The target is the ubiquitin-like protein ATG12 from Candida tenuis.

Target sequence: MFLDSLVHDEKITIRFKAVGSTPSVNPKIFKISSSSSVSVLIKFLCNRLKSKTIYVYISNSFQPNPDENLGQLYQMFGVNNELIINYCNSIAFG

Starting minibinder: SRIKKILIELINAIYNAKSEKEREKYAKQFEEVYKEFKKKGYSSKEIKNLLKKYFFETKDLEIKYHFFRLLKLVFAQ

A model of the two together, with the target as the first chain:
């Protein structure tokens, strides 16, 4: 039986950075399962900020798809053991 | 190795290309050469680091898109 080996239980560290006038979230640093998708992160931000729509970006420019895996994004774009996620309540960088 | 050097040169060519037509050409060449690189089992660490560096440095969304595609390729199993 290898149920433990089938679960990717690793946590990754997310650092939230508000864009422009978007309210800050507290805490700015958040740990989440590496198996989680961007959509889970968006849902978390919507709940925390009491907003129906939150947009997330990497590098203040690139909007990942909601289906993208956070663990994979962390591997590709992580800096100093953190994945930096820019967020705002309106479409940005366009 | 020679094949790794070619990949690095293609990454630099994408970053410095003057047109989207050139960038797409170099990106396709990267994909083709990377297939052989992967078959030989070479470490992709240096390639990954350079792709990340350029992705974060550029402000050009078209260039970022190409590096995002290549990062997905290189991190794929």
């Amino acid at each position: 039986m290898f149920l433990d080996s089938l679960v990717h239980d690793e946590k990754i560290t997310i650092r939230f950075k508000a864009v422009g006038s978007t309210p800050s979230v507290n805490p700015k640093i958040f740990k989440i399962s590496s198996s989680s998708s961007v959509s889970v992160l968006i849902k978390f931000l919507c709940n925390r900020l009491k907003s129906k729509t939150i947009y997330v970006y990497i590098s203040n420019s690139f909007q990942p798809n909601p289906d993208e895996n956070l663990g994979q994004l962390y591997q590709m774009f992580g800096v100093n053991n953190e994945l930096i996620i820019n967020y705002c309540n309106s479409i940005a960088f366009g | 190795s020679r094949i790794k050097k070619i990949l690095i040169e293609l990454i630099n060519a994408i970053y410095n290309a003057k047109s989207e037509k050139e960038r797409e050409k170099y990106a396709k060449q990267f994909e083709e050469v990377y297939k052989e690189f992967k078959k030989k089992g070479y470490s992709s660490k240096e390639i990954k680091n350079l792709l990340k560096k350029y992705f974060f440095e550029t402000k050009d969304l078209e260039i970022k898109y190409h590096f995002f595609r290549l990062l997905k390729l290189v991190f794929a199993q």

All structures and binding effects described here were computed, and none were measured.

## Step 1: Lysine 64 to glutamate

Relative to the starting design, p.Lys64Glu weakened the predicted association with the target. Lys64, on the binder's fourth helix, had hydrogen-bonded to target Ser59 and rested against Ser61. With glutamate, the binder could not be placed reliably. A shorter, acidic side chain probably could not reproduce lysine's fit.

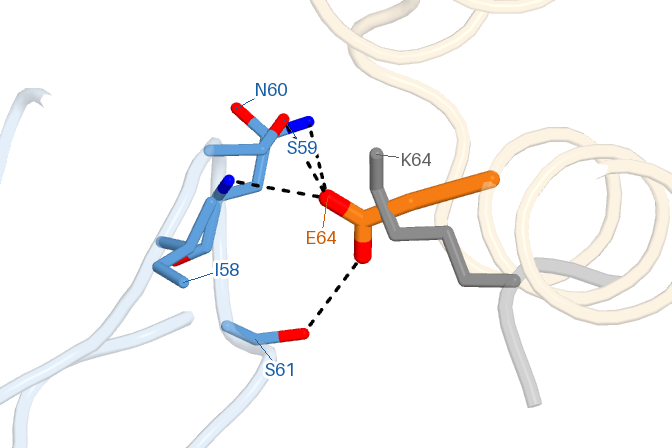
p.Lys64Glu beside target Ile58, Ser59, Asn60 and Ser61, with the old side chain gray, the new one orange and target residues blue. Dashes in these pictures mark polar contacts in a single prediction; some don't hold up in repeat predictions, and the text doesn't count them.

## Step 2: Leucine 71 to lysine

The way I see it, p.Leu71Lys was a predicted loss for binding. Leu71, also on helix 4, had nestled against target Met76 and Phe77, and the variant's position was uncertain. Those greasy side chains likely make poor neighbors for a charge.

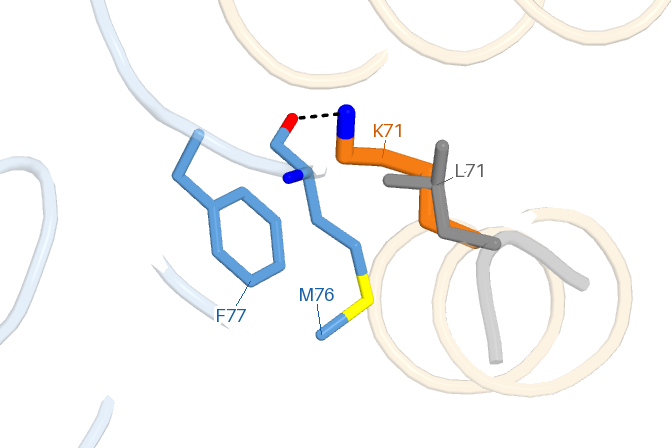
p.Leu71Lys with target Met76 and Phe77.

## Step 3: Tyrosine 65 to arginine

The binder was altered by p.Tyr65Arg. Its modelled grip was thereby tightened, and the variant became the running best. Neither residue at this helix 4 position touched the target consistently, so the contacts leave the gain unexplained.

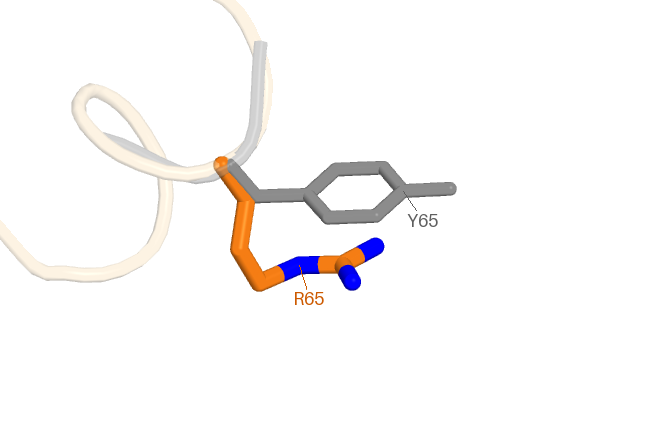
p.Tyr65Arg, with the old binder laid onto the new pose and no target residue close enough to draw.

## Step 4: Phenylalanine 75 to tryptophan

Relative to the running best, p.Phe75Trp weakened the computed association. Both rings, near the end of helix 4, lay against target Gln75 and Met76. Tryptophan found no new partners, and its extra bulk may have been awkward to accommodate.

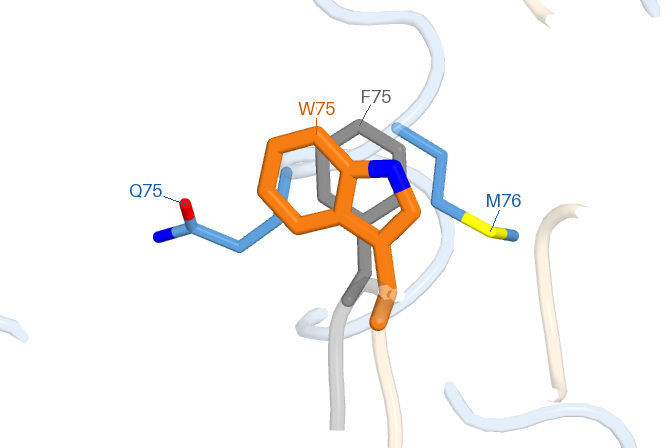
p.Phe75Trp with target Gln75 and Met76.

## Step 5: Phenylalanine 55 to isoleucine

As I read it, p.Phe55Ile was a large predicted loss for binding. From helix 3, Phe55 had met target Phe62 and Phe77 in an aromatic cluster. The variant had no dependable placement, suggesting that being hydrophobic was not enough without the ring's reach and flat face.

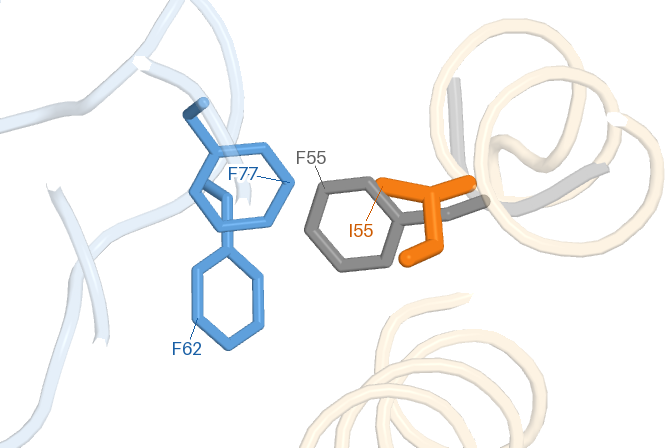
p.Phe55Ile laid onto the earlier design's pose, with target Phe62 and Phe77.

## Step 6: Lysine 72 to glutamate

The binder received p.Lys72Glu, and its predicted grip loosened sharply. Lys72 on helix 4 had formed a salt bridge with target Glu68, made a backbone hydrogen bond with Gln72 and leaned on Gln72 and Met76. The variant's binding position was unresolved, plausibly because reversing the charge turned attraction to Glu68 into repulsion.

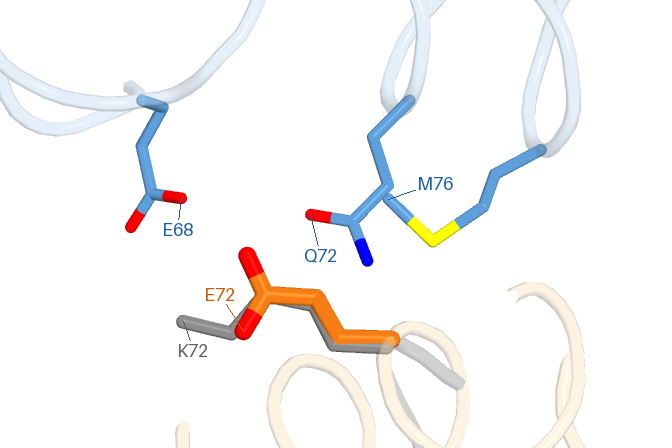
p.Lys72Glu laid onto the earlier design's pose, with target Glu68, Gln72 and Met76.

## Step 7: Lysine 52 to arginine

Compared with the running best, p.Lys52Arg strengthened the predicted association, and it was carried forward. In the running best, Lys52 on helix 3 had only grazed target Met76. Arginine settled against that residue and hydrogen-bonded to the backbone of Met76 and Gly78. Its long reach and forked, donor-rich tip seem suited to the carbonyls where this target helix ends.

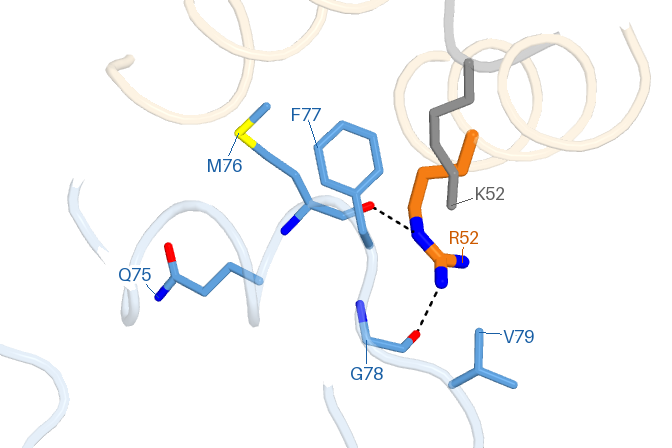
p.Lys52Arg with target Gln75, Met76, Phe77, Gly78 and Val79.

## Step 8: Phenylalanine 55 to valine

To my eye, p.Phe55Val was a major loss for modelled binding. It removed the ring that had met target Phe62 and Phe77, and no trustworthy arrangement emerged. Like isoleucine, valine is branched close to the backbone and probably too short to fill the space.

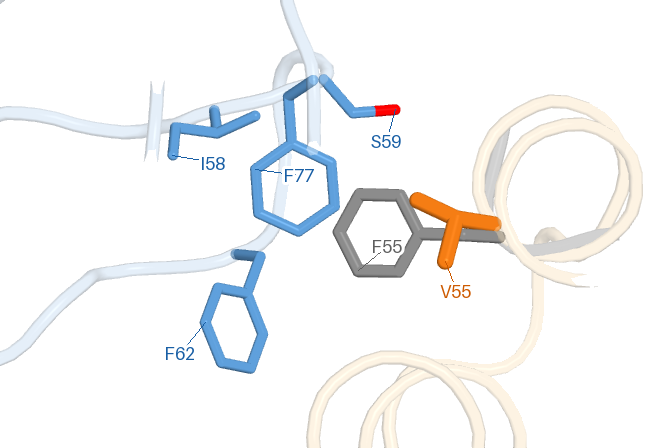
p.Phe55Val laid onto the earlier design's pose, with target Ile58, Ser59, Phe62 and Phe77.

## Step 9: Lysine 59 to glutamate

The binder was altered by p.Lys59Glu. Its predicted grip stayed about the same, and the replacement was not kept. This binder loop position made no lasting target contact with either residue, which may be why it tolerated a charge reversal.

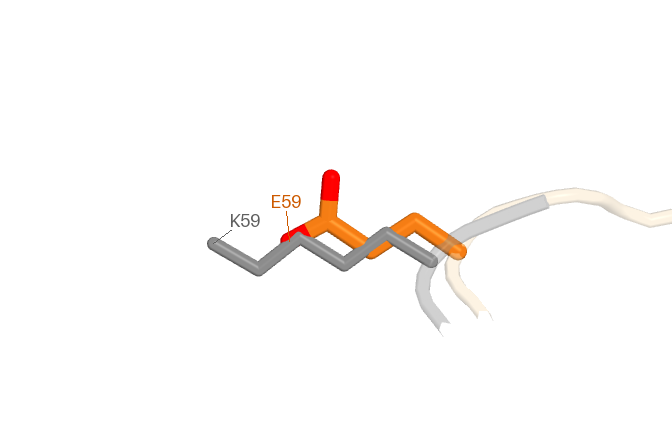
p.Lys59Glu, with no target residue close enough to draw.

## Step 10: Phenylalanine 55 to isoleucine, with Arg52 present

Relative to the running best, p.Phe55Ile greatly weakened the computed association. Without the ring against target Phe62 and Phe77, the binder's placement was again uncertain. The hydrogen bonds available from Arg52, one helical turn away, apparently could not compensate.

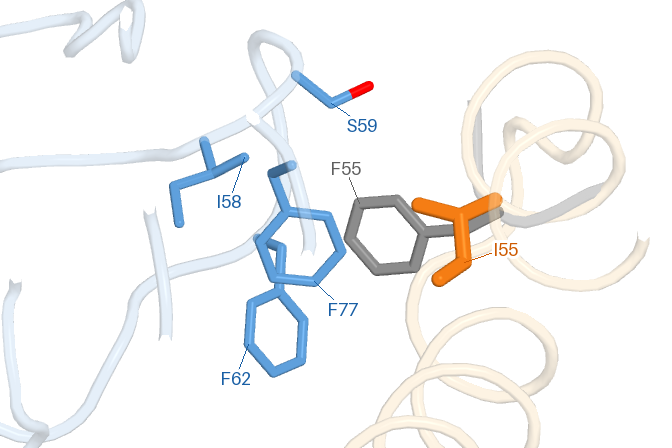
p.Phe55Ile laid onto the earlier design's pose, with target Ile58, Ser59, Phe62 and Phe77.

## Step 11: Phenylalanine 75 to valine

The way I see it, p.Phe75Val was a predicted gain for binding, and it joined the running best. Valine kept the contacts with target Gln75 and Met76 and added Gln72. Elsewhere, binder Lys48 gained a hydrogen bond to the backbone of target Gln75, and binder Lys72 came to rest on target Gln72. Taken with the tryptophan result, this suggests that less bulk here lets the surfaces settle together.

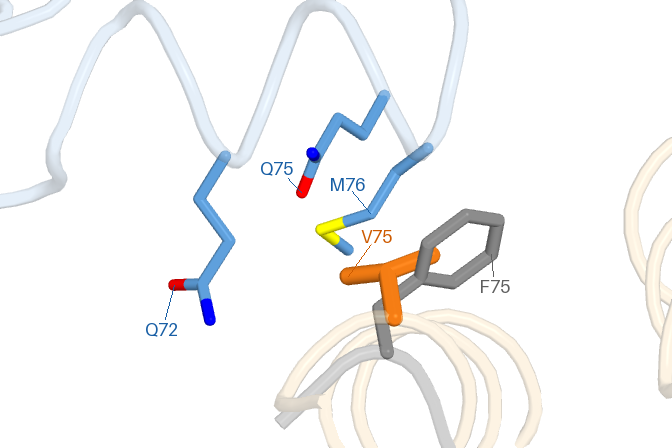
p.Phe75Val with target Gln72, Gln75 and Met76.

## Step 12: Arginine 52 to histidine

The binder took on p.Arg52His, which loosened its modelled grip considerably. Arg52 had lain against target Met76 and Phe77 while hydrogen-bonding to the backbone of Met76 and Gly78. Histidine retained only the Phe77 contact, presumably being too short to reach those backbone groups.

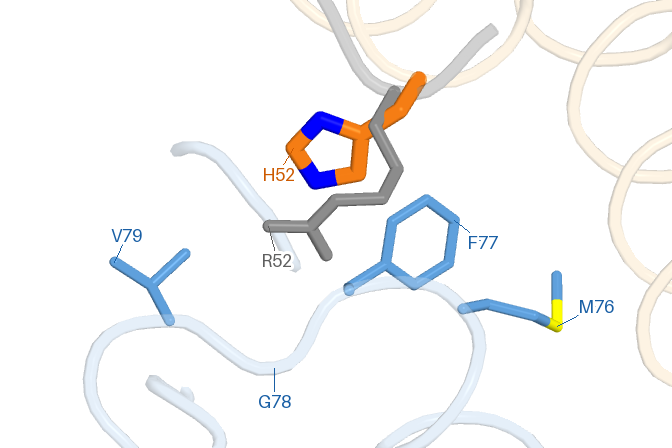
p.Arg52His with target Met76, Phe77, Gly78 and Val79.

## Step 13: Leucine 71 to lysine, with Val75 present

Against the running best, p.Leu71Lys severely weakened the predicted association. Leucine still sat on target Met76 and Phe77, and lysine again left the binder without a credible position. The replacements adopted since step 2 seemingly had not made this patch any friendlier to charge.

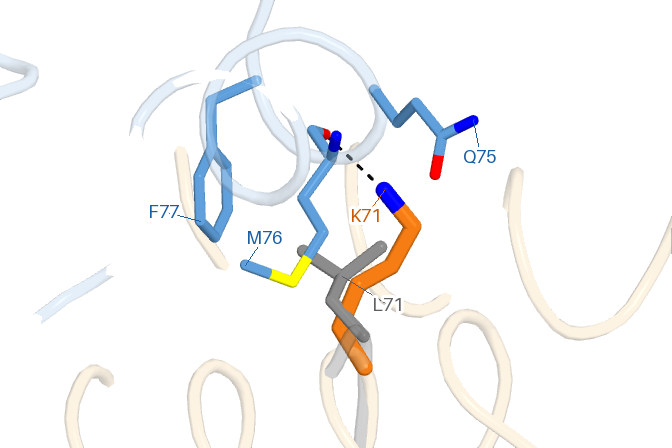
p.Leu71Lys with target Gln75, Met76 and Phe77.

## Step 14: Phenylalanine 68 to leucine

In my view, p.Phe68Leu was a large loss for computed binding. From helix 4, Phe68 had spanned target Phe62, Glu68, Leu73, Met76 and Phe77. Leucine no longer reached Glu68 or Leu73, and binder Lys64 also lost touch with target Phe62. The smaller side chain probably left this central, mostly hydrophobic site underfilled.

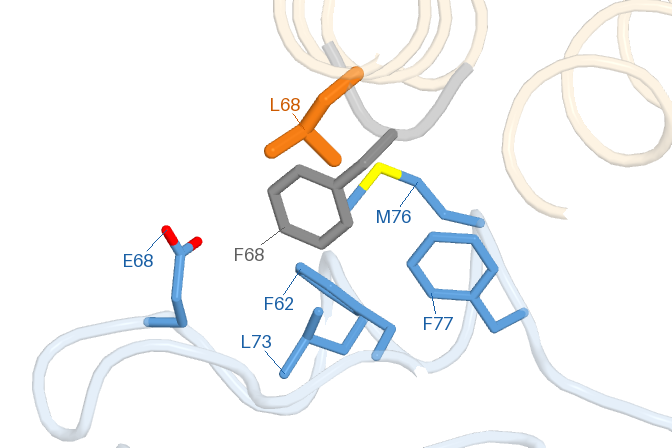
p.Phe68Leu with target Phe62, Glu68, Leu73, Met76 and Phe77.

## Step 15: Lysine 48 to asparagine

The binder was altered by p.Lys48Asn. Its predicted grip became much looser. Lys48 on helix 3 had hydrogen-bonded to the backbone of target Gln75, whereas asparagine made no persistent contact. Asparagine can donate hydrogen bonds too, but likely lacked the length to do so here.

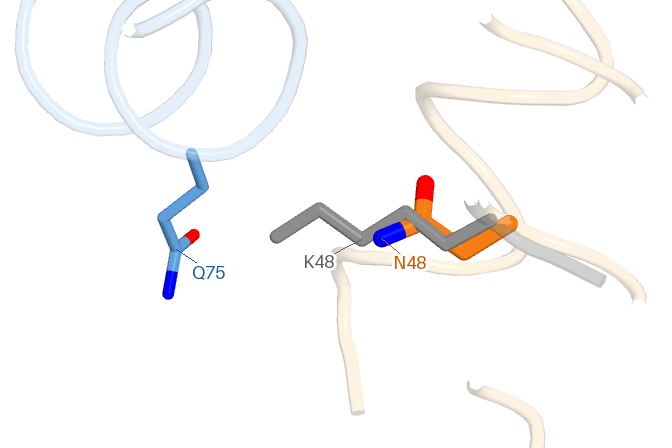
p.Lys48Asn with target Gln75.

## Step 16: Alanine 76 to proline

Relative to the running best, p.Ala76Pro left the modelled association essentially unchanged, and it was not adopted. Both residues, at the tip of helix 4, only brushed target Gln72. Binder Val75 gained a backbone hydrogen bond with that glutamine and binder Gln77 met target Asn69, while binder Lys72 stopped leaning on it. These shifts may have cancelled out, and proline tends to be less disruptive at a chain's end than in mid-helix.

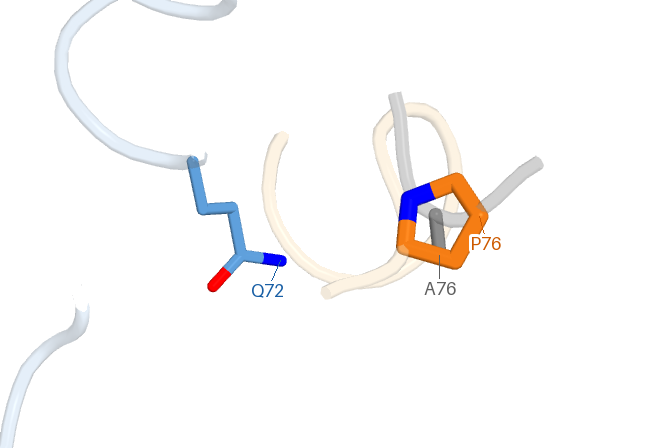
p.Ala76Pro with target Gln72.

## Step 17: Lysine 64 to arginine

As I see it, p.Lys64Arg was a heavy predicted loss for binding. In the running best, Lys64 lay against target Ser61 and Phe62, which arginine merely skimmed. Binder Arg52 also lost its hydrogen bond to the target Gly78 backbone, and binder Lys72 its packing against target Gln72. Since both glutamate and arginine fared worse, lysine's slender shape probably mattered, beyond its charge.

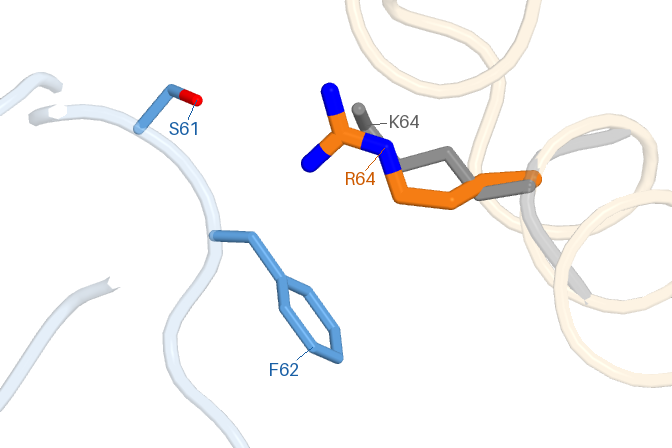
p.Lys64Arg, with the old binder laid onto the new pose, beside target Ser61 and Phe62.

## Step 18: Leucine 71 to phenylalanine

The binder was changed by p.Leu71Phe, and its computed grip loosened drastically. With a ring replacing the leucine that had fitted against target Met76 and Phe77, the binder could not be docked convincingly. Alongside the lysine results, this suggests a site that needs both hydrophobicity and a compact shape.

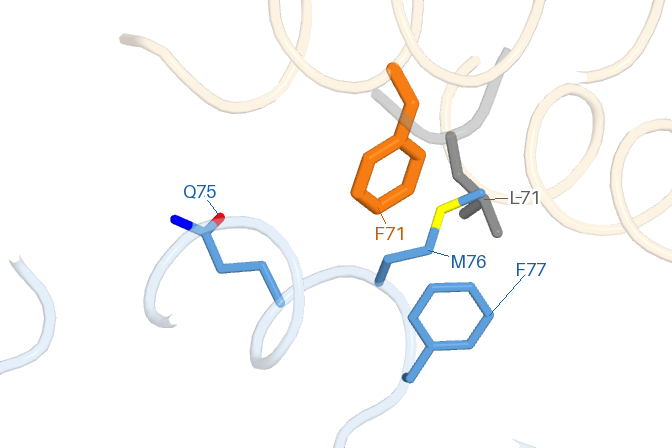
p.Leu71Phe with target Gln75, Met76 and Phe77.

## What this target wants

The best design carried p.Lys52Arg + p.Tyr65Arg + p.Phe75Val. It was predicted to bind far better than the starting design, with a confidently modelled interface.

Final sequence: SRIKKILIELINAIYNAKSEKEREKYAKQFEEVYKEFKKKGYSSKEIKNLLRKYFFETKDLEIKRHFFRLLKLVVAQ

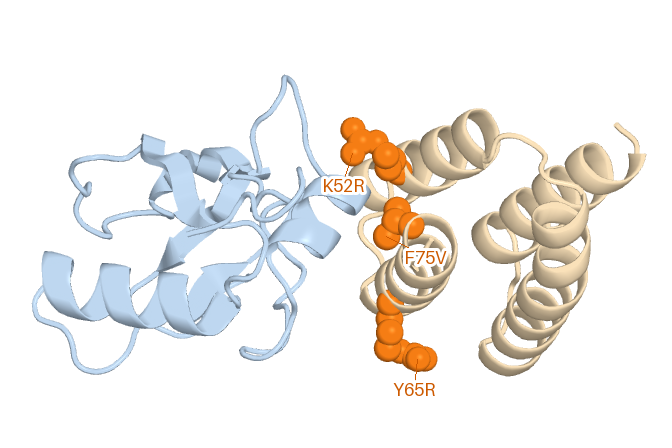
The whole final complex, with the target pale blue, the binder pale orange and side chains that differ from the start as orange spheres.

The predictions favor a closely fitted hydrophobic core over target Phe62, Met76 and Phe77: aromatic rings at binder positions 55 and 68, leucine at 71 and a small side chain such as valine at 75. Binder Phe56 and Leu61 also touched the target but were never varied.

Around that core, they favor long, positively charged binder residues: Lys48 and Arg52 for the target backbone at Gln75, Met76 and Gly78, Lys72 for target Glu68, and lysine in particular at 64 for target Ser61 and Phe62. Arginine at binder position 65 was also preferred, for no visible reason, while positions 59 and 76 were indifferent to the replacements tried.

On the binder, the predictions argue against shrinking the rings at 55 and 68, shortening the donors at 48 and 52, putting acids at 64 or 72 or arginine at 64, placing charge at 71, and adding bulk at 71 or 75.